Interviewer: The target is a chalcone isomerase domain-containing protein from Flavobacterium.

Target sequence: MRLFIISSFILFFSSISAQENKIDYISFKYDISNIVFSDVEIFIVKSFQQSNYYDVTVKYYKFKDQVEKKLKLSPDEFNKILVQFKNIKNDDLFESFESGLDGATTSIEVGTLFYNSINYSIWGLHKEQTNKGSKEFLKTIQMILKIADIKISDFN

Starting minibinder: SKEERRLKRELRRFLENFPEYVEELKNDPQARAHFLKLFMRKLGSKVDFPEAQKILRSVLREFQ

Predicted complex (target, then binder):
């Protein structure tokens, strides 16, 4: 009985402490509202074929032609983005809100296949901002762009 | 159409690999719609969304 109980607790604690990744996808979008052919989209989603990687689709423009490239991301790399995304604090992010004309909107959405999502969408964001509210969001953007090997002058 | 046949094939392949999702997708239209948007986005499918919904329901009927 004693050994069985200990073994049950070990398996139970391992299950509880397991870092269940409930998030299935990360979506990045960058859009300059007054400029056609400026959109950048990066979509990272768990593989629908195999369980051990995430598929990355990057869509952007060369001149007027939409170009697509695909790559794979390990679960560890995916989780690093999620950890950084979770560092974003809502109260700090409110301090980064701006409005104006001729700016770009940058958004990051994370969610599950069936129901849930969290989306941050910020207008006018750029790397030269020094306020605390945008710092963690900018770091998250820069991680996603680095993985996708994409340069956006506002951020890198 | 060619795009519709591709979407149908890939949905069938997905559900064959992940049969545990079939019950939820059969029973909840909100889960179906959310999943289908993500699936089509990953696949790069250009099928019209109402037609894609019909295709998914058709594929789901192939499973128990």
């Amino acid at each position: 009985m004693r050994l069985f109980i200990i073994s049950s607790f070990i398996l139970f604690f391992s299950s509880i402490s397991a870092q269940e990744n409930k998030i299935d996808y990360i979506s990045f979008k960058y859009d300059i509202s007054n400029i056609v052919f400026s959109d950048v989209e990066i979509f990272i989603v768990k593989s629908f074929q195999q369980s051990n990687y995430y598929d990355v689709t990057v869509k952007y423009y060369k001149f007027k032609d939409q170009v697509e490239k695909k790559l794979k991301l390990s679960p560890d790399e995916f989780n690093k983005i999620l950890v950084q995304f979770k560092n974003i604090k809502n109260d700090d992010l409110f301090e980064s809100f701006e409005s104006g004309l001729d700016g770009a909107t940058t958004s990051i959405e994370v969610g599950t296949l069936f129901y849930n999502s969290i989306n941050y969408s910020i207008w006018g964001l750029h790397k030269e901002q020094t306020n605390k509210g945008s710092k963690e969001f900018l770091k998250t953007i820069q991680m996603i762009l680095k993985i996708a090997d994409i340069k956006i002058s506002d951020f890198n | 159409s060619k795009e519709e046949r591709r979407l149908k094939r890939e949905l069938r392949r997905f559900l064959e690999n992940f049969p545990e999702y079939v019950e939820e997708l059969k029973n909840d239209p909100q889960a179906r719609a959310h999943f289908l948007k993500l699936f089509m986005r990953k696949l790069g499918s250009k099928v019209d969304f109402p037609e894609a919904q019909k295709i998914l329901r058709s594929v789901l009927r192939e499973f128990q």

Designer: All structures and outcomes here are computed, not measured experimentally.

Interviewer: What does the first round, Leu25Lys/Phe39Trp, do?

Designer: The modelled interaction gets weaker. In the parent sequence, Leu25 rests against target Phe114 and Phe39 against target Phe48. The variant has no reliable placement, so either the added charge or the larger ring could be responsible.

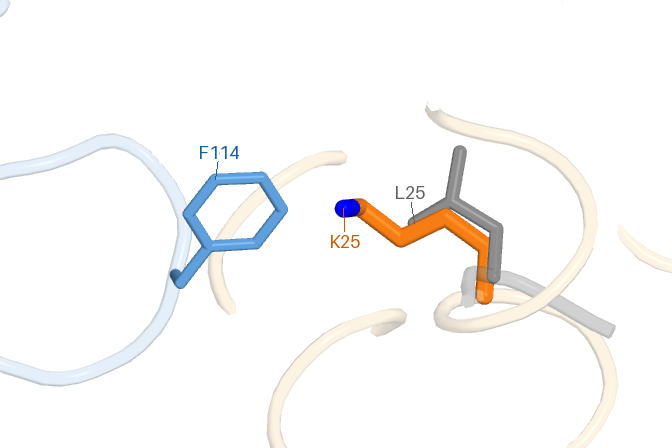
Leu25Lys near target Phe114, with the old side chain gray, the new one orange and target residues blue. Throughout, dashed lines are the polar contacts of just the one model drawn; only those that persist from model to model count as bonds in the text.

Interviewer: And Ala31Phe?

Designer: It scores below the parent sequence. Ala31, in the binder's third helix, nestles against target Phe114 and Tyr115. A ring may not fit there, though the variant's position is uncertain.

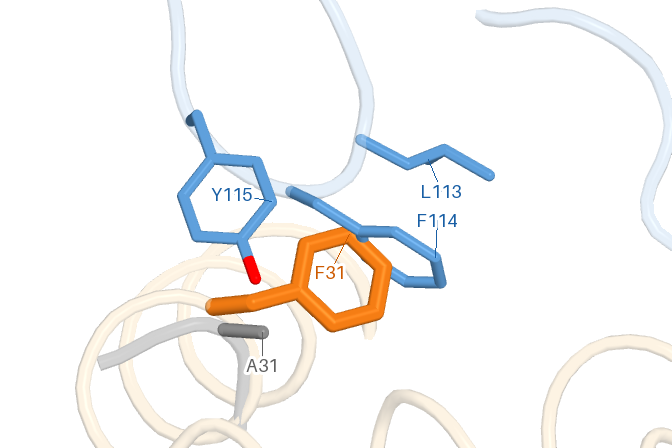
Ala31Phe laid onto the earlier pose, near target Leu113, Phe114 and Tyr115.

Interviewer: What about Lys42Asp?

Designer: Computed binding goes up sharply, making this the new parent sequence. Asp42 still touches target Val45, Phe48 and Asp55, and gains a backbone hydrogen bond to target Lys70. Yet it trades lysine's salt bridge with Asp55 for like charges side by side, so the benefit may come from a wider adjustment. Binder Arg41 now pairs with target Glu41, and binder Phe35 leans on target Phe48 and Leu113, although its backbone bond to Leu113 goes, as does binder Phe18's contact with Phe48.

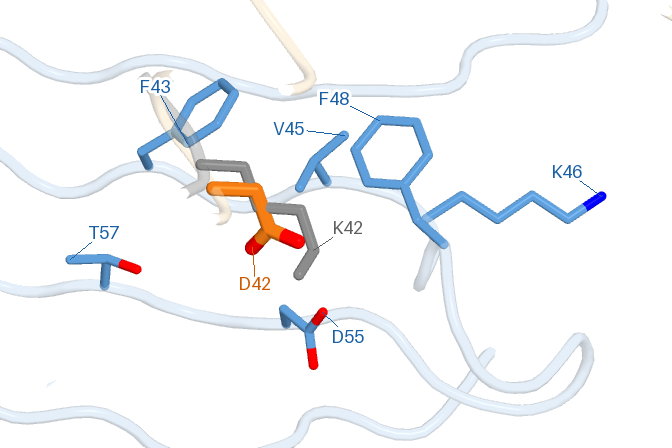
Lys42Asp with target Val45, Phe48 and Asp55.

Interviewer: How does Arg41Asp/Asp42Glu fare?

Designer: It is predicted to be very damaging, and the model cannot place it with confidence. Arg41 hydrogen-bonds to target Ser27, lies on Phe43 and pairs with Glu41, which aspartate would probably repel. The longer side chain at 42 could also contribute.

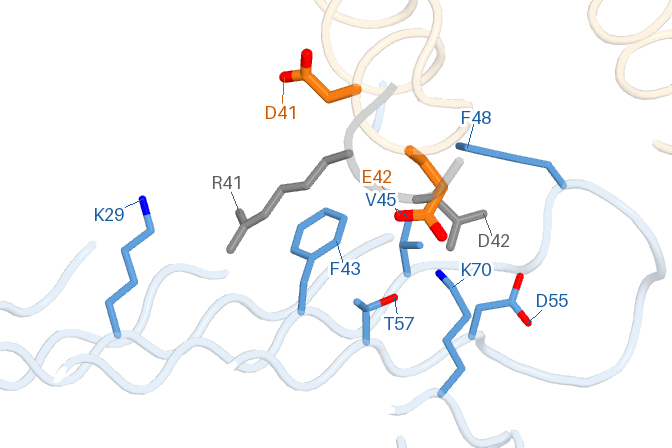
Arg41Asp/Asp42Glu near target Lys29, Phe43, Asp55 and Lys70.

Interviewer: What happens with Leu38Met?

Designer: The modelled interaction gets much weaker. Methionine meets the same target residues as leucine, Tyr25, Phe43 and Leu113, but binder Arg41 loses its salt bridge. Branched leucine may fill this hydrophobic patch better than a flexible chain.

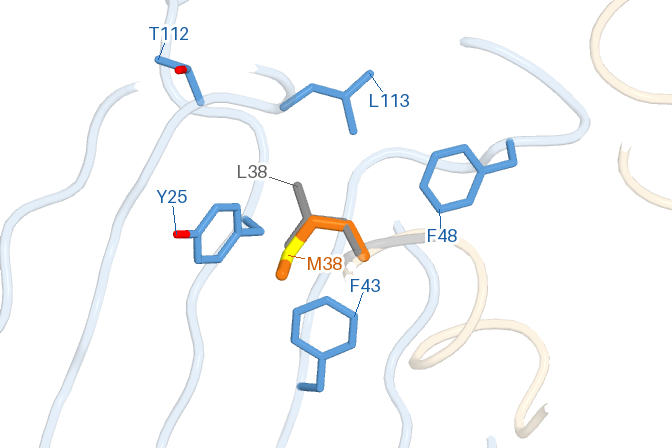
Leu38Met among target Tyr25, Phe43 and Leu113.

Interviewer: And Asp42Thr?

Designer: That scores far below the parent sequence, with no dependable pose. Threonine branches close to the backbone and may sit poorly where aspartate meets target Val45, Phe48 and Asp55.

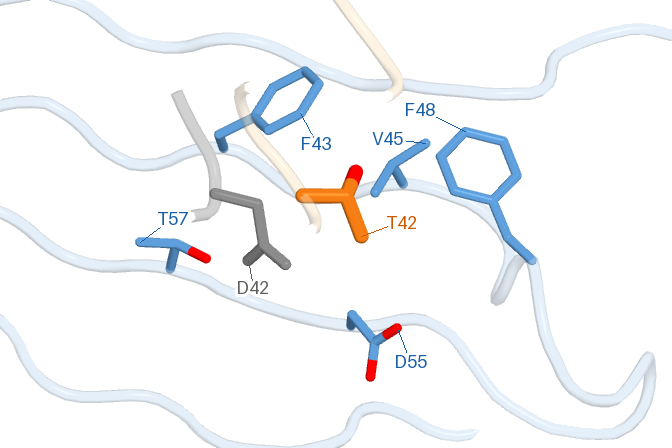
Asp42Thr near target Val45, Phe48 and Asp55.

Interviewer: What does Asp28Ser do?

Designer: It is predicted to be beneficial and joins the parent sequence. In the loop before the third helix, serine keeps aspartate's hydrogen bond to target Tyr115 without pressing against that residue. Binder Gln30 now touches Tyr115, and binder Phe35 regains its backbone bond to target Leu113. A smaller polar side chain may let the helix settle closer.

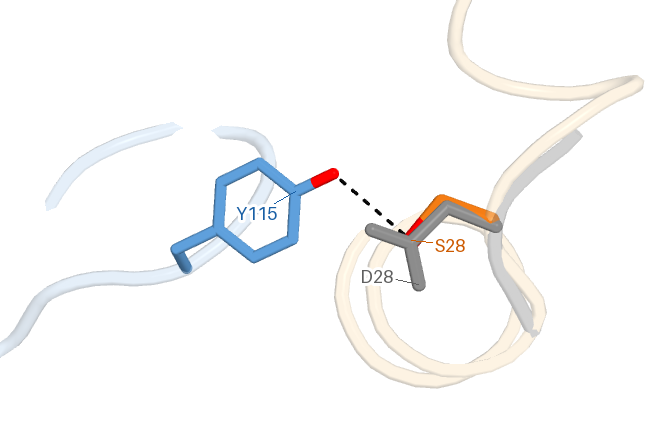
Asp28Ser beside target Tyr115.

Interviewer: And Lys37Arg?

Designer: It is predicted to be neutral and is not kept. Neither residue makes lasting contact with the target, and the charge is unchanged. Binder His34 stops resting on target Tyr115, at no evident cost.

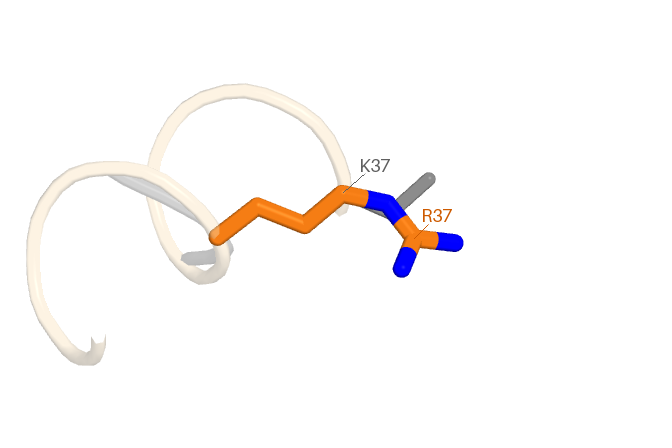
Lys37Arg, with no target residue close enough to draw.

Interviewer: What about Glu24Trp?

Designer: Computed binding goes down steeply. Glu24, in the second helix, lies against target Phe114 and Tyr115 and hydrogen-bonds to the latter. With tryptophan, the binder docks differently and this position meets target Gln49, suggesting that the bulky ring cannot take over glutamate's role.

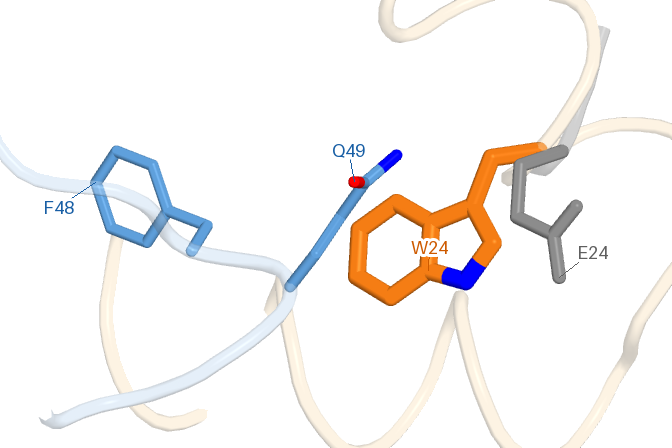
Glu24Trp near target Phe48 and Gln49, with the old binder laid onto the new pose.

Interviewer: How about His34Val/Asp42Tyr?

Designer: The pair is predicted to be strongly deleterious. His34 hydrogen-bonds to the backbone of target Thr112 and touches Leu113, Phe114 and Tyr115, while valine reaches only Phe114. Tyr42 retains target Phe48 and Asp55 but loses Val45 and the Lys70 bond. The binder also loses Arg41's salt bridge and Phe35's packing against Leu113. Neither mutation can be singled out.

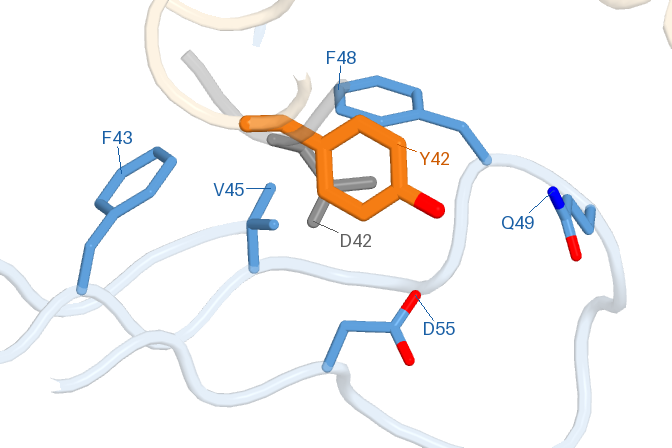
Asp42Tyr near target Val45, Phe48 and Asp55.

Interviewer: And Ser28Leu?

Designer: The modelled interaction gets far weaker. Leucine cannot make serine's hydrogen bond and only grazes target Tyr115. Binder Gln30 and His34 also lose their packing there, though His34 picks up target Tyr25. This loop position seems to need a small polar group.

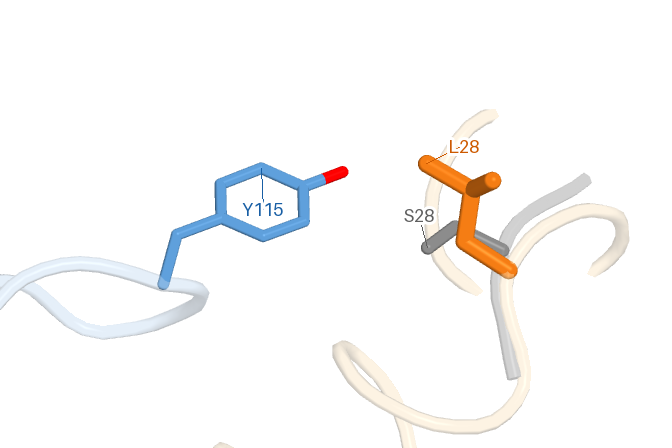
Ser28Leu beside target Tyr115.

Interviewer: What comes of Leu38Phe?

Designer: It scores well below the parent sequence, and its docking is uncertain. A rigid ring may be too large for leucine's space among target Tyr25, Phe43 and Leu113.

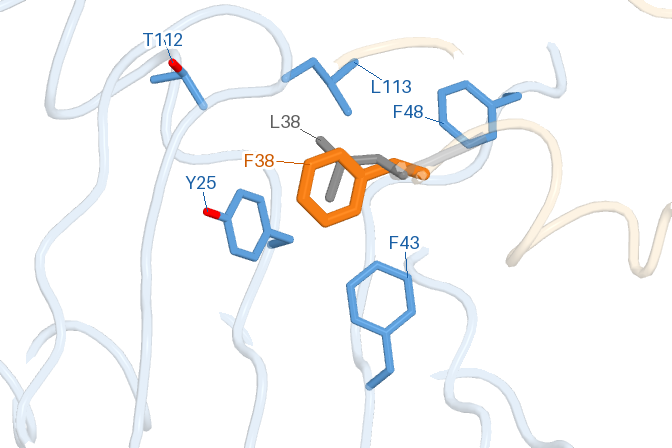
Leu38Phe near target Tyr25, Phe43 and Leu113.

Interviewer: And His34Met?

Designer: Computed binding goes down a long way. Methionine touches target Tyr25 and Phe114 but gives up Leu113, Tyr115 and the hydrogen bond to Thr112's backbone. Exposed backbone here probably calls for a polar partner.

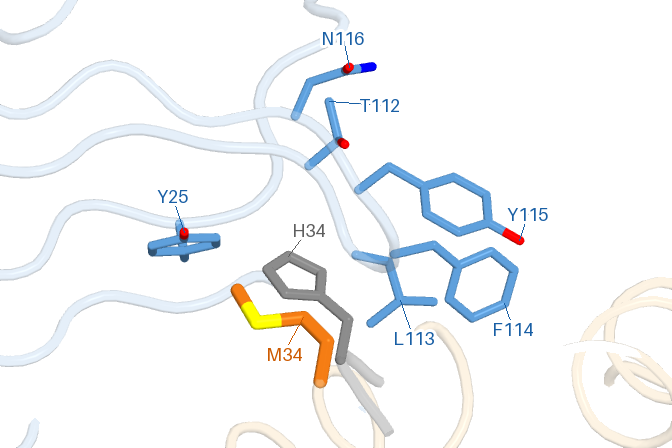
His34Met with target Tyr25, Thr112 and Phe114.

Interviewer: What does Leu38Met do now that the parent sequence has Ser28?

Designer: Again it is predicted to be very damaging. Methionine keeps target Tyr25, Phe43 and Leu113, and binder His34 even gains Tyr25 and a hydrogen bond to Leu113's backbone. The contacts do not explain the drop. Arg41's salt bridge is not lost this time, which points toward side-chain shape at 38.

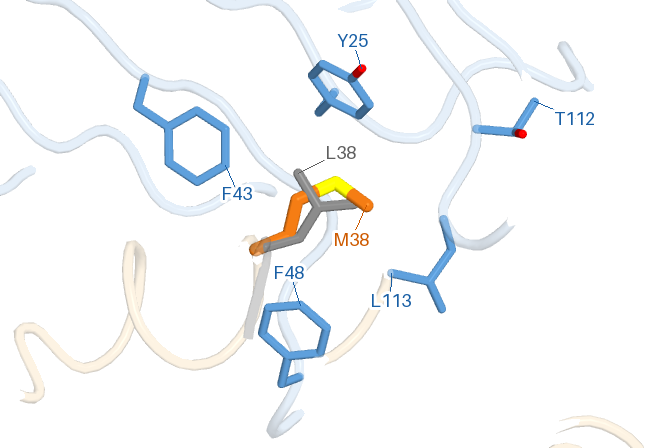
Leu38Met beside target Tyr25, Phe43 and Leu113.

Interviewer: And Leu25Phe/His34Thr?

Designer: The modelled interaction gets much weaker, with no trustworthy pose. Phenylalanine might crowd target Phe114 where leucine fits, or threonine might be too short to replace histidine's bond to the target backbone.

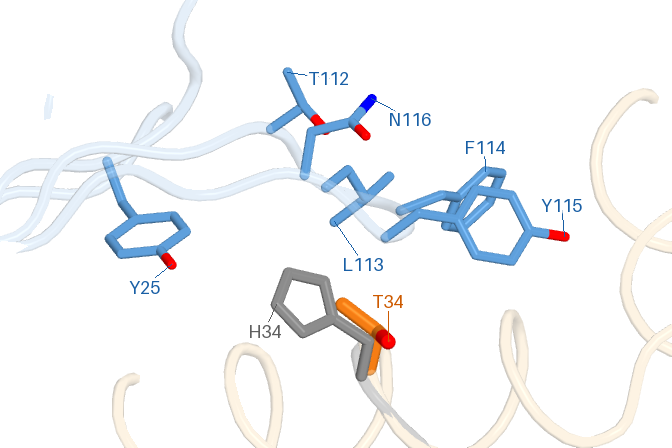
His34Thr near target Thr112, Leu113, Phe114 and Tyr115.

Interviewer: What about Tyr21Asn/His34Asn?

Designer: It is predicted to be advantageous and becomes the parent sequence. Asn21, in the second helix, keeps tyrosine's contact with target Phe114 but not Leu113. Asn34 gives up histidine's Thr112, Leu113 and Tyr115 contacts, staying against Phe114 and hydrogen-bonding to its backbone. Binder Phe18 gains target Gln50. An amide plausibly suits that backbone, but the credit belongs to the pair.

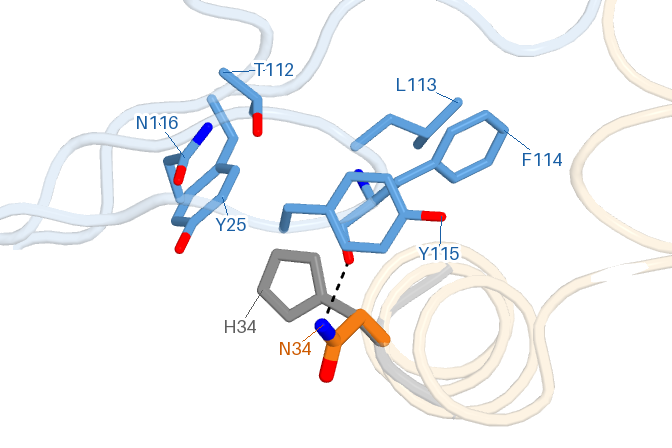
His34Asn with target Thr112, Leu113, Phe114 and Tyr115.

Interviewer: And Gln30Lys/Asp42Asn?

Designer: The pair is predicted to be tolerated, without gain, so it is not carried forward. Lys30 touches target Tyr115 as glutamine does. Asn42 keeps target Val45, Phe48 and the Lys70 bond while shedding the contact and like-charge clash with Asp55, and binder Arg13 reaches target Gln49. Shape may matter more than charge at 42, although the mutations could offset each other.

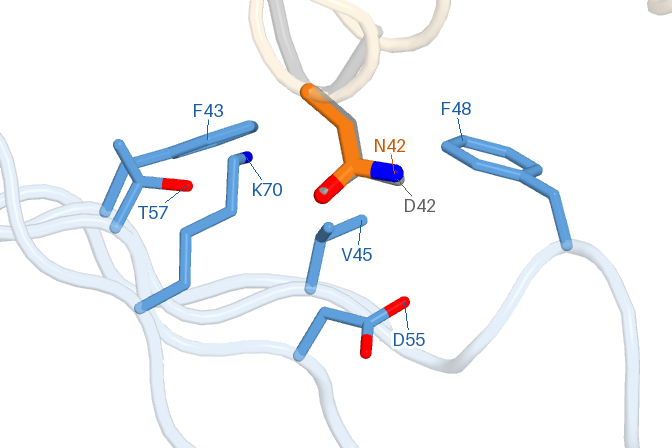
Asp42Asn near target Val45, Phe48, Asp55 and Lys70.

Interviewer: Which design comes out best?

Designer: The one carrying Tyr21Asn/Asp28Ser/His34Asn/Lys42Asp. It scores far above the start, with a confidently predicted interface.

Its sequence: SKEERRLKRELRRFLENFPENVEELKNSPQARANFLKLFMRDLGSKVDFPEAQKILRSVLREFQ

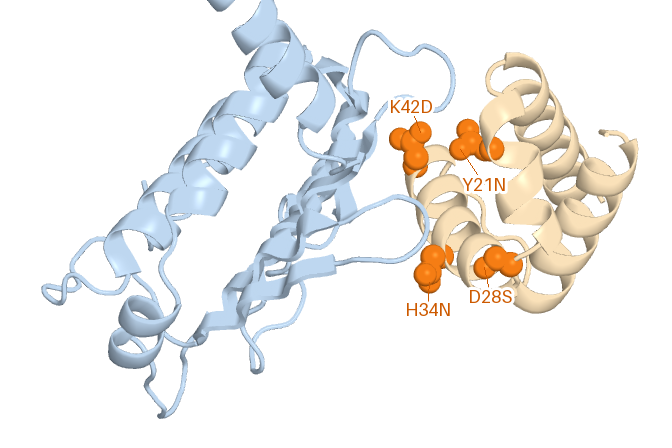
The final complex, with the target pale blue, the binder pale orange and changed side chains as orange spheres.

Interviewer: What does this target want from a binder?

Designer: The predictions favor a close fit around the target's exposed aromatic loops. Binder Phe14, Phe18, Phe35 and Phe39 gather around target Phe48. Target Phe114 is enclosed by binder Asn21, Glu24, Leu25, Ala31, Asn34 and Phe35, while target Tyr115 hydrogen-bonds with binder Glu24 and Ser28.

Along the binder's third helix, they favor a small residue at 31, a side chain at 34 that can hydrogen-bond to the target backbone, and leucine at 38. Arginine at 41 suits target Ser27 and Glu41, and position 42 suits aspartate or possibly asparagine. They disfavor large rings at 24, 31 and 38, methionine at 34 or 38, leucine at 28, and lysine or threonine at 42.